Biochemist: The target is a SnoaL-like domain-containing protein from Actinomycetes: MPSDDDAEIRAVLLLAAFLADEGELTDYDRVYTRDATWSAGGTTQTGLEAIIAASQGRRDSGLTGAGSHNRHVTMPVSVTIDHDQAEAVSYFMFVTSTNATPQIKMFSTYRDKLRRTENGWRITERVNRPG

The starting nanobody, numbered sequentially along its chain, is: QVQLQESGGGLVQPGGSLRLSCTASESISDAFQLGWYRQISGKERELVARIVDEGPKIDYSDSVKGRFTITRDNTKNTVYLQMNSLKRGDTAVYYCNAIKTVGGNFEIIWGQGTQVTVSS

In silico complex, binder last:
């Protein structure tokens, strides 16, 4: 039987995808720690403010946002918990033109580290790799 | 690193036409978004037109629909904005945009902008 922590962690991973696609970016503190990192393609965004700014850039370009018709279809596939630390693996597809003929433009894997905080579980490190 | 260079801006009278060009330093055939945005003085940057998923999906803002046409020429790595029936409210800096995927991430590229002024 999955623990309450397992269910909470999986909900955090799914909420992160929803926030990126169409949620309020200021709500990222519900899914990331303030010192979190996000890495892809050899670059790293360090700290919650940098992660928010990168997502705002994607909103400004129309890549994400409620009117974009693009979505991260995210599936958490494993969660491993050790006390107040956790690791997770998720697959995702970035799908465009969801209001027409949908197109899969990216398949990637998130490898996440999480920590239990006073306000619940939060992502401390996210690495995004294609495939 | 892909660079975008806009050209074709200038001064035009109301009711006139202008064609903007945006040339990329590398191939844009695999870009899943190519577009034009504009910034009217005192306002935030807004969508004008974009090609999604290499076409056939093309989005236009309501304020330009029927007057502006976005097209692309992959052999010249160029995207165009044909602007007809120009109005004073179209005065803005126009920015070219491309979005590509690189290494599991999104590369969002903006041009430097070109001024369009609609005035008599």
């Amino acid at each position: 039987m999955p623990s309450d922590d397992d269910a909470e962690i999986r909900a955090v991973l799914l909420l992160a995808a929803f926030l990126a696609d169409e949620g309020e970016l200021t709500d990222y503190d519900r899914v990331y720690t303030r010192d979190a990192t996000w890495s892809a393609g050899g670059t790293t965004q360090t700290g919650l403010e940098a992660i928010i700014a990168a997502s705002q850039g994607r909103r400004d370009s129309g890549l994400t946002g409620a009117g974009s018709h693009n979505r991260h279809v995210t599936m958490p596939v494993s969660v491993t918990i050790d006390h107040d630390q956790a690791e997770a693996v998720s697959y995702f597809m970035f799908v465009t033109s969801t209001n027409a003929t949908p197109q899969i433009k990216m398949f990637s894997t998130y490898r996440d580290k999480l920590r239990r905080t006073e306000n619940g579980w939060r992502i401390t490190e996210r690495v995004n790799r294609p495939g | 690193q892909v660079q975008l260079q806009e050209s074709g801006g200038g001064l035009v009278q109301p009711g006139g036409s202008l064609r903007l060009s945006c040339t990329a330093s590398e191939s844009i055939s695999d870009a899943f978004q190519l577009g034009w945005y504009r910034q009217i003085s005192g306002k935030e940057r807004e969508l004008v037109a974009r090609i999604v998923d290499e076409g056939p999906k093309i989005d236009y803002s309501d304020s330009v629909k029927g007057r502006f046409t976005i097209t692309r020429d992959n052999t010249k790595n160029t995207v165009y904005l044909q602007m007809n029936s120009l109005k004073r409210g179209d005065t803005a800096v126009y920015y070219c945009n491309a979005i590509k995927t690189v290494g599991g991430n999104f590369e969002i590229i903006w041009g430097q902008g070109t001024q369009v002024t609609v005035s008599s």

Structural biologist: All structures and outcomes here come from prediction, not from measured binding.

Biochemist: What does D53Q/I99L/F106Y do in the first round?

Structural biologist: It is expected to hurt. In CDR2, D53 hydrogen-bonds to target T96 and S97 and forms a salt bridge with K105; neutral glutamine only grazes that lysine. In CDR3, L99 keeps target L63 but loses S61, while Y106 retains the phenylalanine's contacts and adds a backbone hydrogen bond to target R58. The pose shifts. Losing the charge pair plausibly matters, though the substitutions are not separated.

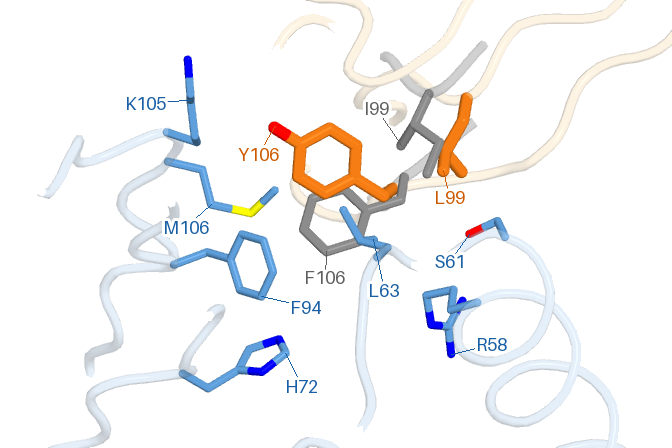
Binder F106Y and I99L near target S61, L63 and F94, with old side chains gray, new ones orange and target residues blue. The close-ups each come from a single predicted structure, whose polar contacts are dashed; the description keeps to bonds found in a majority of the models.

Biochemist: And D53T/I108K?

Structural biologist: The modelled interface deteriorates sharply, leaving no reliable pose. Threonine removes D53's charge, and lysine replaces a CDR3 isoleucine lying against target R58 and S61. Repulsion from that arginine is possible, but either substitution could be responsible.

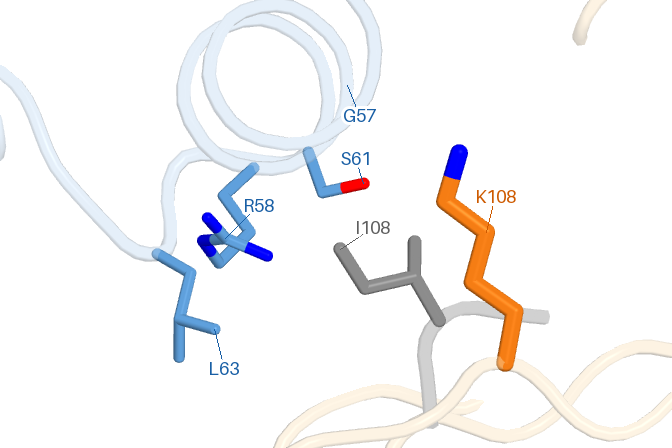
Binder I108K with target G57, R58, S61 and L63.

Biochemist: How does G104L/F106Y fare?

Structural biologist: It underperforms in silico. Leucine reaches target G41 and P130, but G104's backbone hydrogen bond to target N128 disappears. Y106 touches the same target residues as before: L63, F94 and M106. The loop may need glycine's flexibility, or the added hydroxyl may suit that greasy patch poorly.

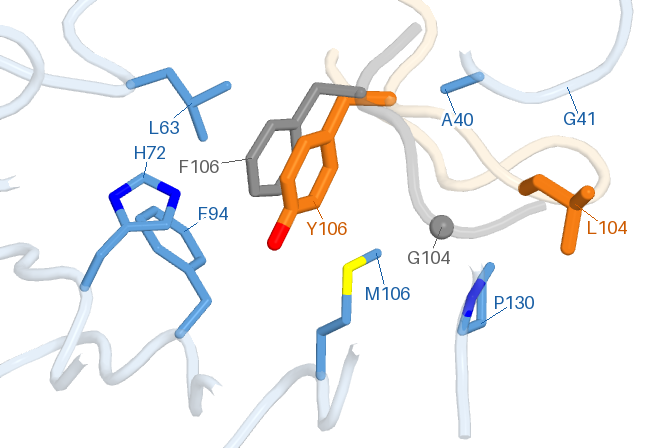
Binder F106Y and G104L with target G41, L63, F94, M106 and P130.

Biochemist: What about I99F alone?

Structural biologist: That is expected to hurt. The ring adds target G62 to the isoleucine's S61 and L63 contacts, and new hydrogen bonds form elsewhere. However, binder Q33 loses its bond to the target's S61 backbone, and binder N105 leaves target A40. The bulk may disturb neighbouring residues.

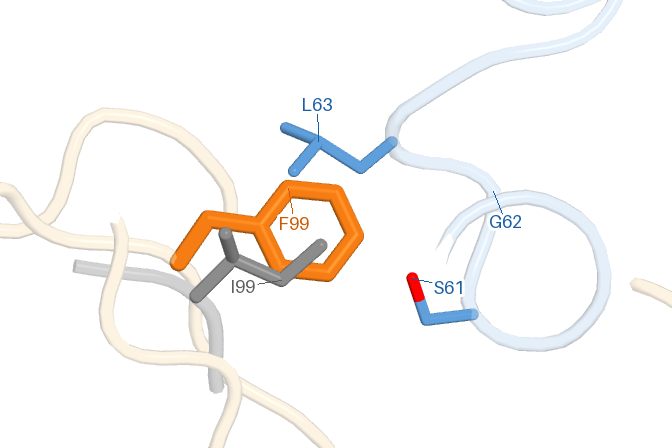
Binder I99F with target S61, G62 and L63.

Biochemist: And T101D, also in CDR3?

Structural biologist: The modelled interface deteriorates. Both side chains rest against target M106, and small gains elsewhere leave the decline unexplained. A carboxylate may be a poor neighbour for methionine.

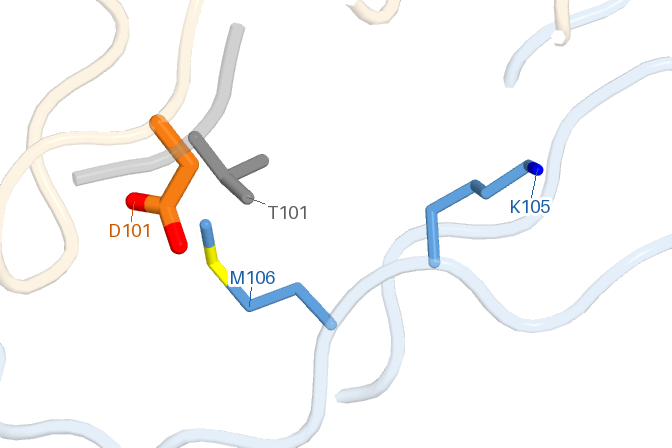
Binder T101D with target K105 and M106.

Biochemist: What happens with F32R/I99V/F106M?

Structural biologist: It underperforms badly in silico, with no dependable placement. F32, in CDR1, ordinarily covers target L63, T96 and K105, and binder I99 and F106 also meet L63. Removing both rings and shortening the isoleucine probably dismantles a hydrophobic cluster.

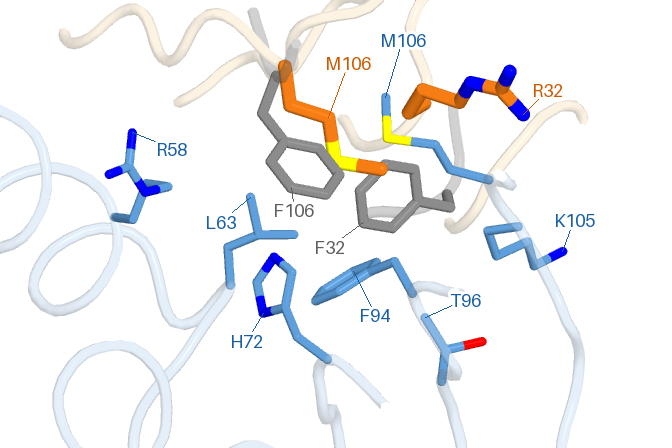
Binder F106M and F32R with target L63, F94, T96, K105 and M106.

Biochemist: And F32W?

Structural biologist: The prediction is essentially unchanged. Tryptophan preserves the phenylalanine's contacts and also reaches target N70, so a larger aromatic seems tolerated without benefit. The starting design remains the baseline.

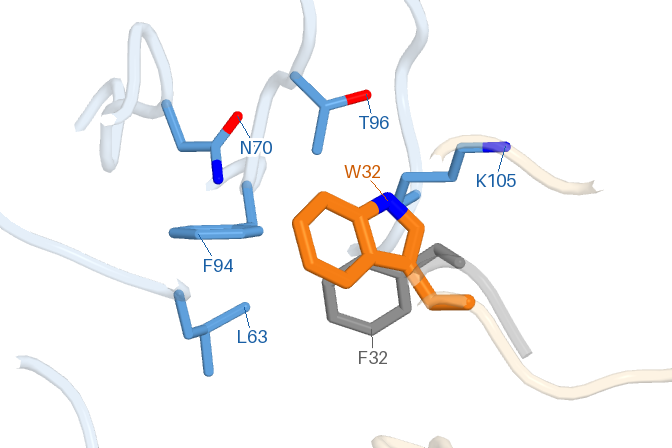
Binder F32W with target L63, N70, T96 and K105.

Biochemist: What does K57Y do in CDR2?

Structural biologist: It outperforms in silico and becomes the baseline. Lysine only brushes target H69, S97 and N99, and tyrosine makes no lasting contact. Binder R50 gains a hydrogen bond to the target's S68 backbone, while binder N105 slips from target A40. The benefit may be indirect.

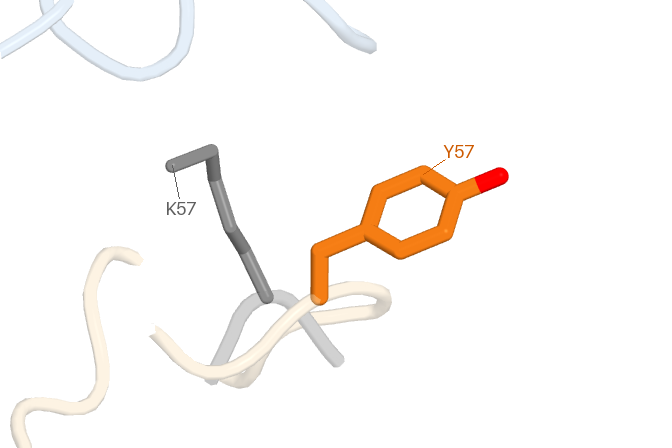
Binder K57Y, with the old binder laid onto the new pose and no target residue close enough to draw.

Biochemist: On that baseline, what about F32L/D53N/G104K?

Structural biologist: It is expected to hurt greatly. The nanobody adopts another pose, with L32 against target A54, K104 against target E49, and N53 skimming target A40, G41 and T43. Losing both the aromatic packing and the salt bridge may unseat it, though no substitution is isolated.

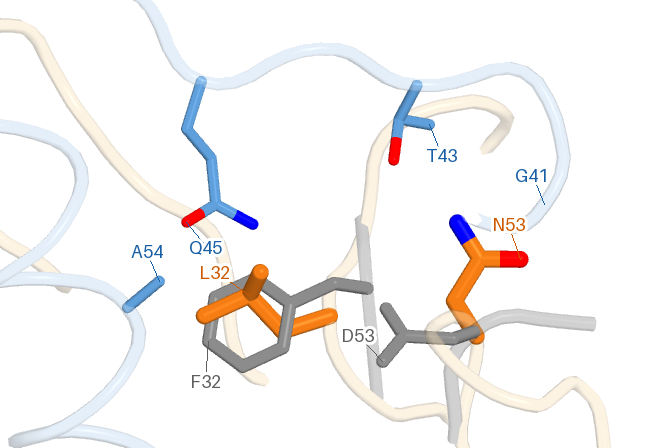
Binder D53N and F32L near target G41, T43 and A54, with the old binder laid onto the new pose.

Biochemist: And I99M/N105G?

Structural biologist: The modelled interface deteriorates severely. Methionine keeps target S61 and L63 and adds G62, glycine gives up a faint contact with target A40, and binder I108 loses target R58. These modest changes hardly explain so large a drop, although a second consecutive glycine could loosen CDR3.

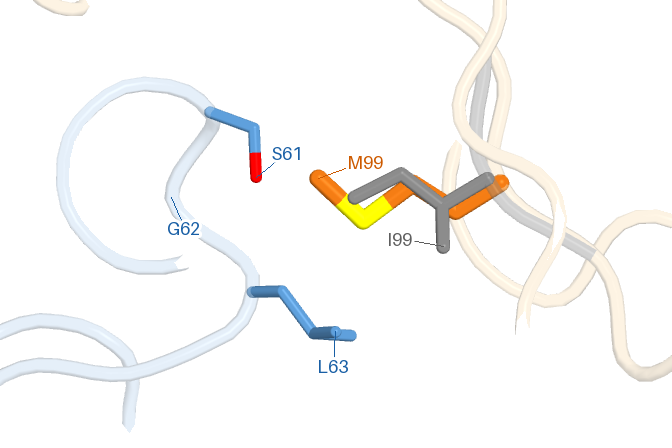
Binder I99M with target S61, G62 and L63.

Biochemist: How about P56I/N105D?

Structural biologist: This pair is expected to help and joins the baseline. Proline has no steady contact, whereas isoleucine lies against target T101 and Q103. D105 settles onto target A40, and binder Y57 now meets target H69 and N99. Broader CDR2 packing is a plausible reason, but the credit cannot be divided.

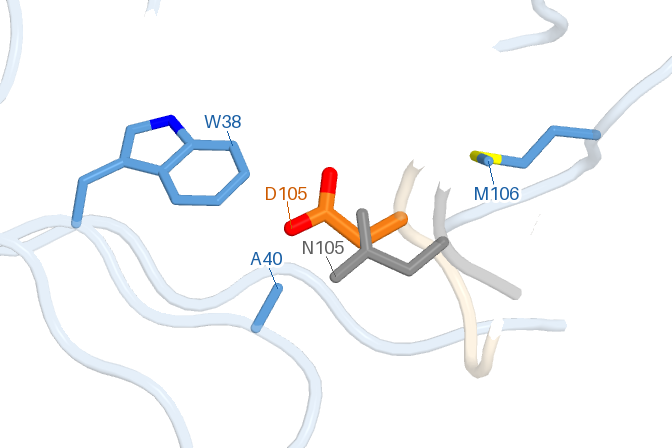
Binder N105D with target W38, A40 and M106.

Biochemist: What does T101E do?

Structural biologist: It underperforms in silico. Threonine now touches target K105 and M106, and glutamate keeps only M106, forming no salt bridge. Both acids fare worse here, suggesting that a small neutral side chain fits better.

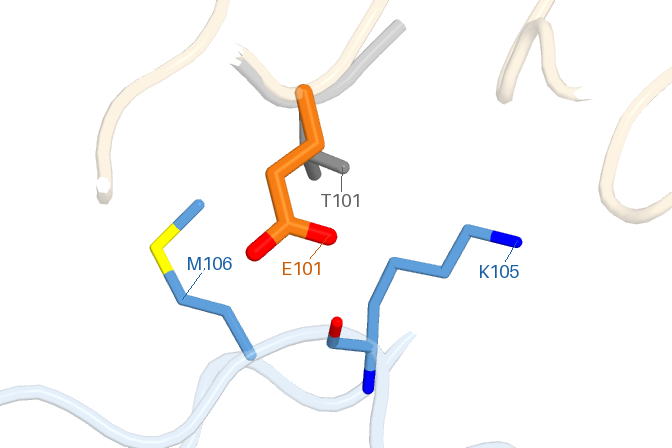
Binder T101E with target K105 and M106.

Biochemist: And G103T/F106L?

Structural biologist: The modelled interface deteriorates. Threonine loses the glycine's slight contact with target G41 and P130, while leucine retains the phenylalanine's partners. Binder Y57 gains a hydrogen bond to target H69, but binder T101 loses its packing and G104 its bond to target N128. Either substitution might displace CDR3.

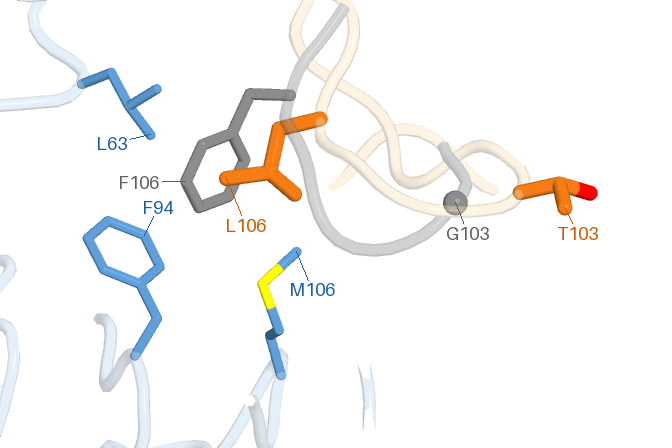
Binder F106L and G103T with target L63, F94 and M106.

Biochemist: What about Y57K/F106E?

Structural biologist: That is expected to hurt. Glutamate forms a salt bridge with target R58 but abandons F94 and M106. Lysine trades target H69 and N99 for S97, and binder R50 loses its hydrogen bonds to the target's G67 and S68 backbone. The new charge pair apparently cannot offset these losses.

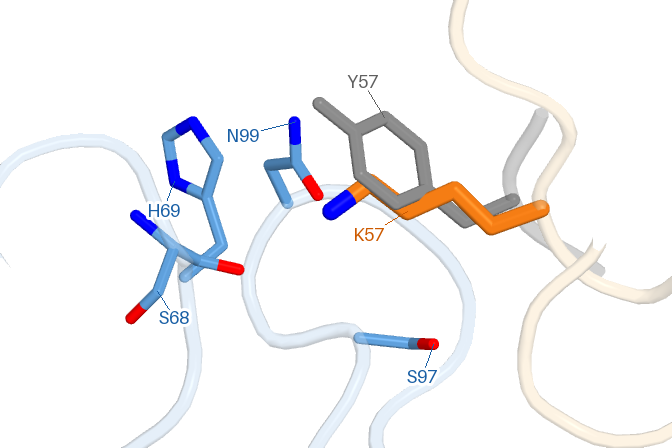
Binder Y57K with target S68, H69, S97 and N99.

Biochemist: And E54N/Y57R/G103R?

Structural biologist: The modelled interface improves, making this the baseline. Replacing tyrosine's packing on target H69 and N99, R57 hydrogen-bonds to the target's S68 backbone, N70 and S97. Position 54 stays out of steady contact, R103 only grazes target P130, and binder R50 and T101 shed some contacts. Arginine's branched tip can bridge polar groups in a way lysine's does not here, so R57 is the likeliest contributor, though it is not isolated.

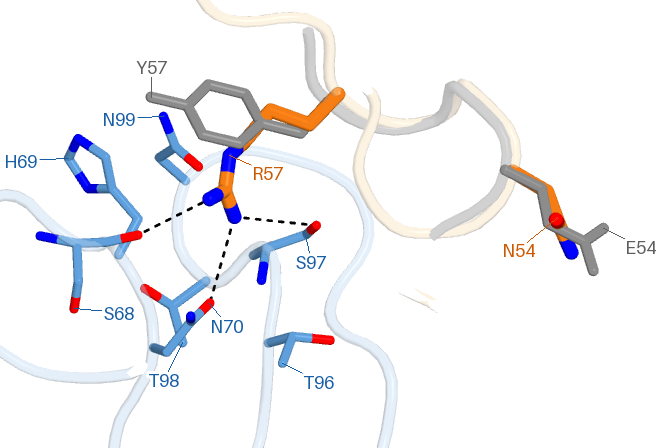
Binder Y57R and E54N with target S68, H69, N70, S97 and N99.

Biochemist: Which design is best overall?

Structural biologist: That one, carrying E54N/P56I/K57R/G103R/N105D relative to the start. It far outperforms the starting nanobody in silico, with a confidently predicted interface: QVQLQESGGGLVQPGGSLRLSCTASESISDAFQLGWYRQISGKERELVARIVDNGIRIDYSDSVKGRFTITRDNTKNTVYLQMNSLKRGDTAVYYCNAIKTVRGDFEIIWGQGTQVTVSS

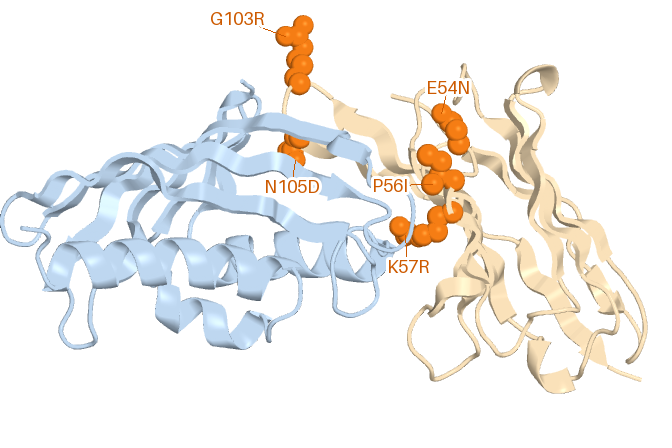
The whole final complex, target pale blue and binder pale orange, with side chains that differ from the start as orange spheres.

Biochemist: So what does this target want from a binder?

Structural biologist: The predictions favor a hydrophobic centre around target L63, F94 and M106, supplied by an aromatic at binder position 32, isoleucine at 99 and phenylalanine at 106. Beside it, binder I108 and W110 cover target S61, while Q33, Y37 and R50 hydrogen-bond to the target's backbone.

In CDR2, they favor D53 paired with target K105, isoleucine at 56 against target T101 and Q103, and arginine at 57 reaching target S68, N70 and S97. In CDR3, they favor keeping G104, whose backbone bonds to target N128.

They disfavor acids at binder position 101 and phenylalanine at 99. Designs that remove D53's charge or replace binder F106, G104 or I108 also fare worse, although those substitutions always come with others.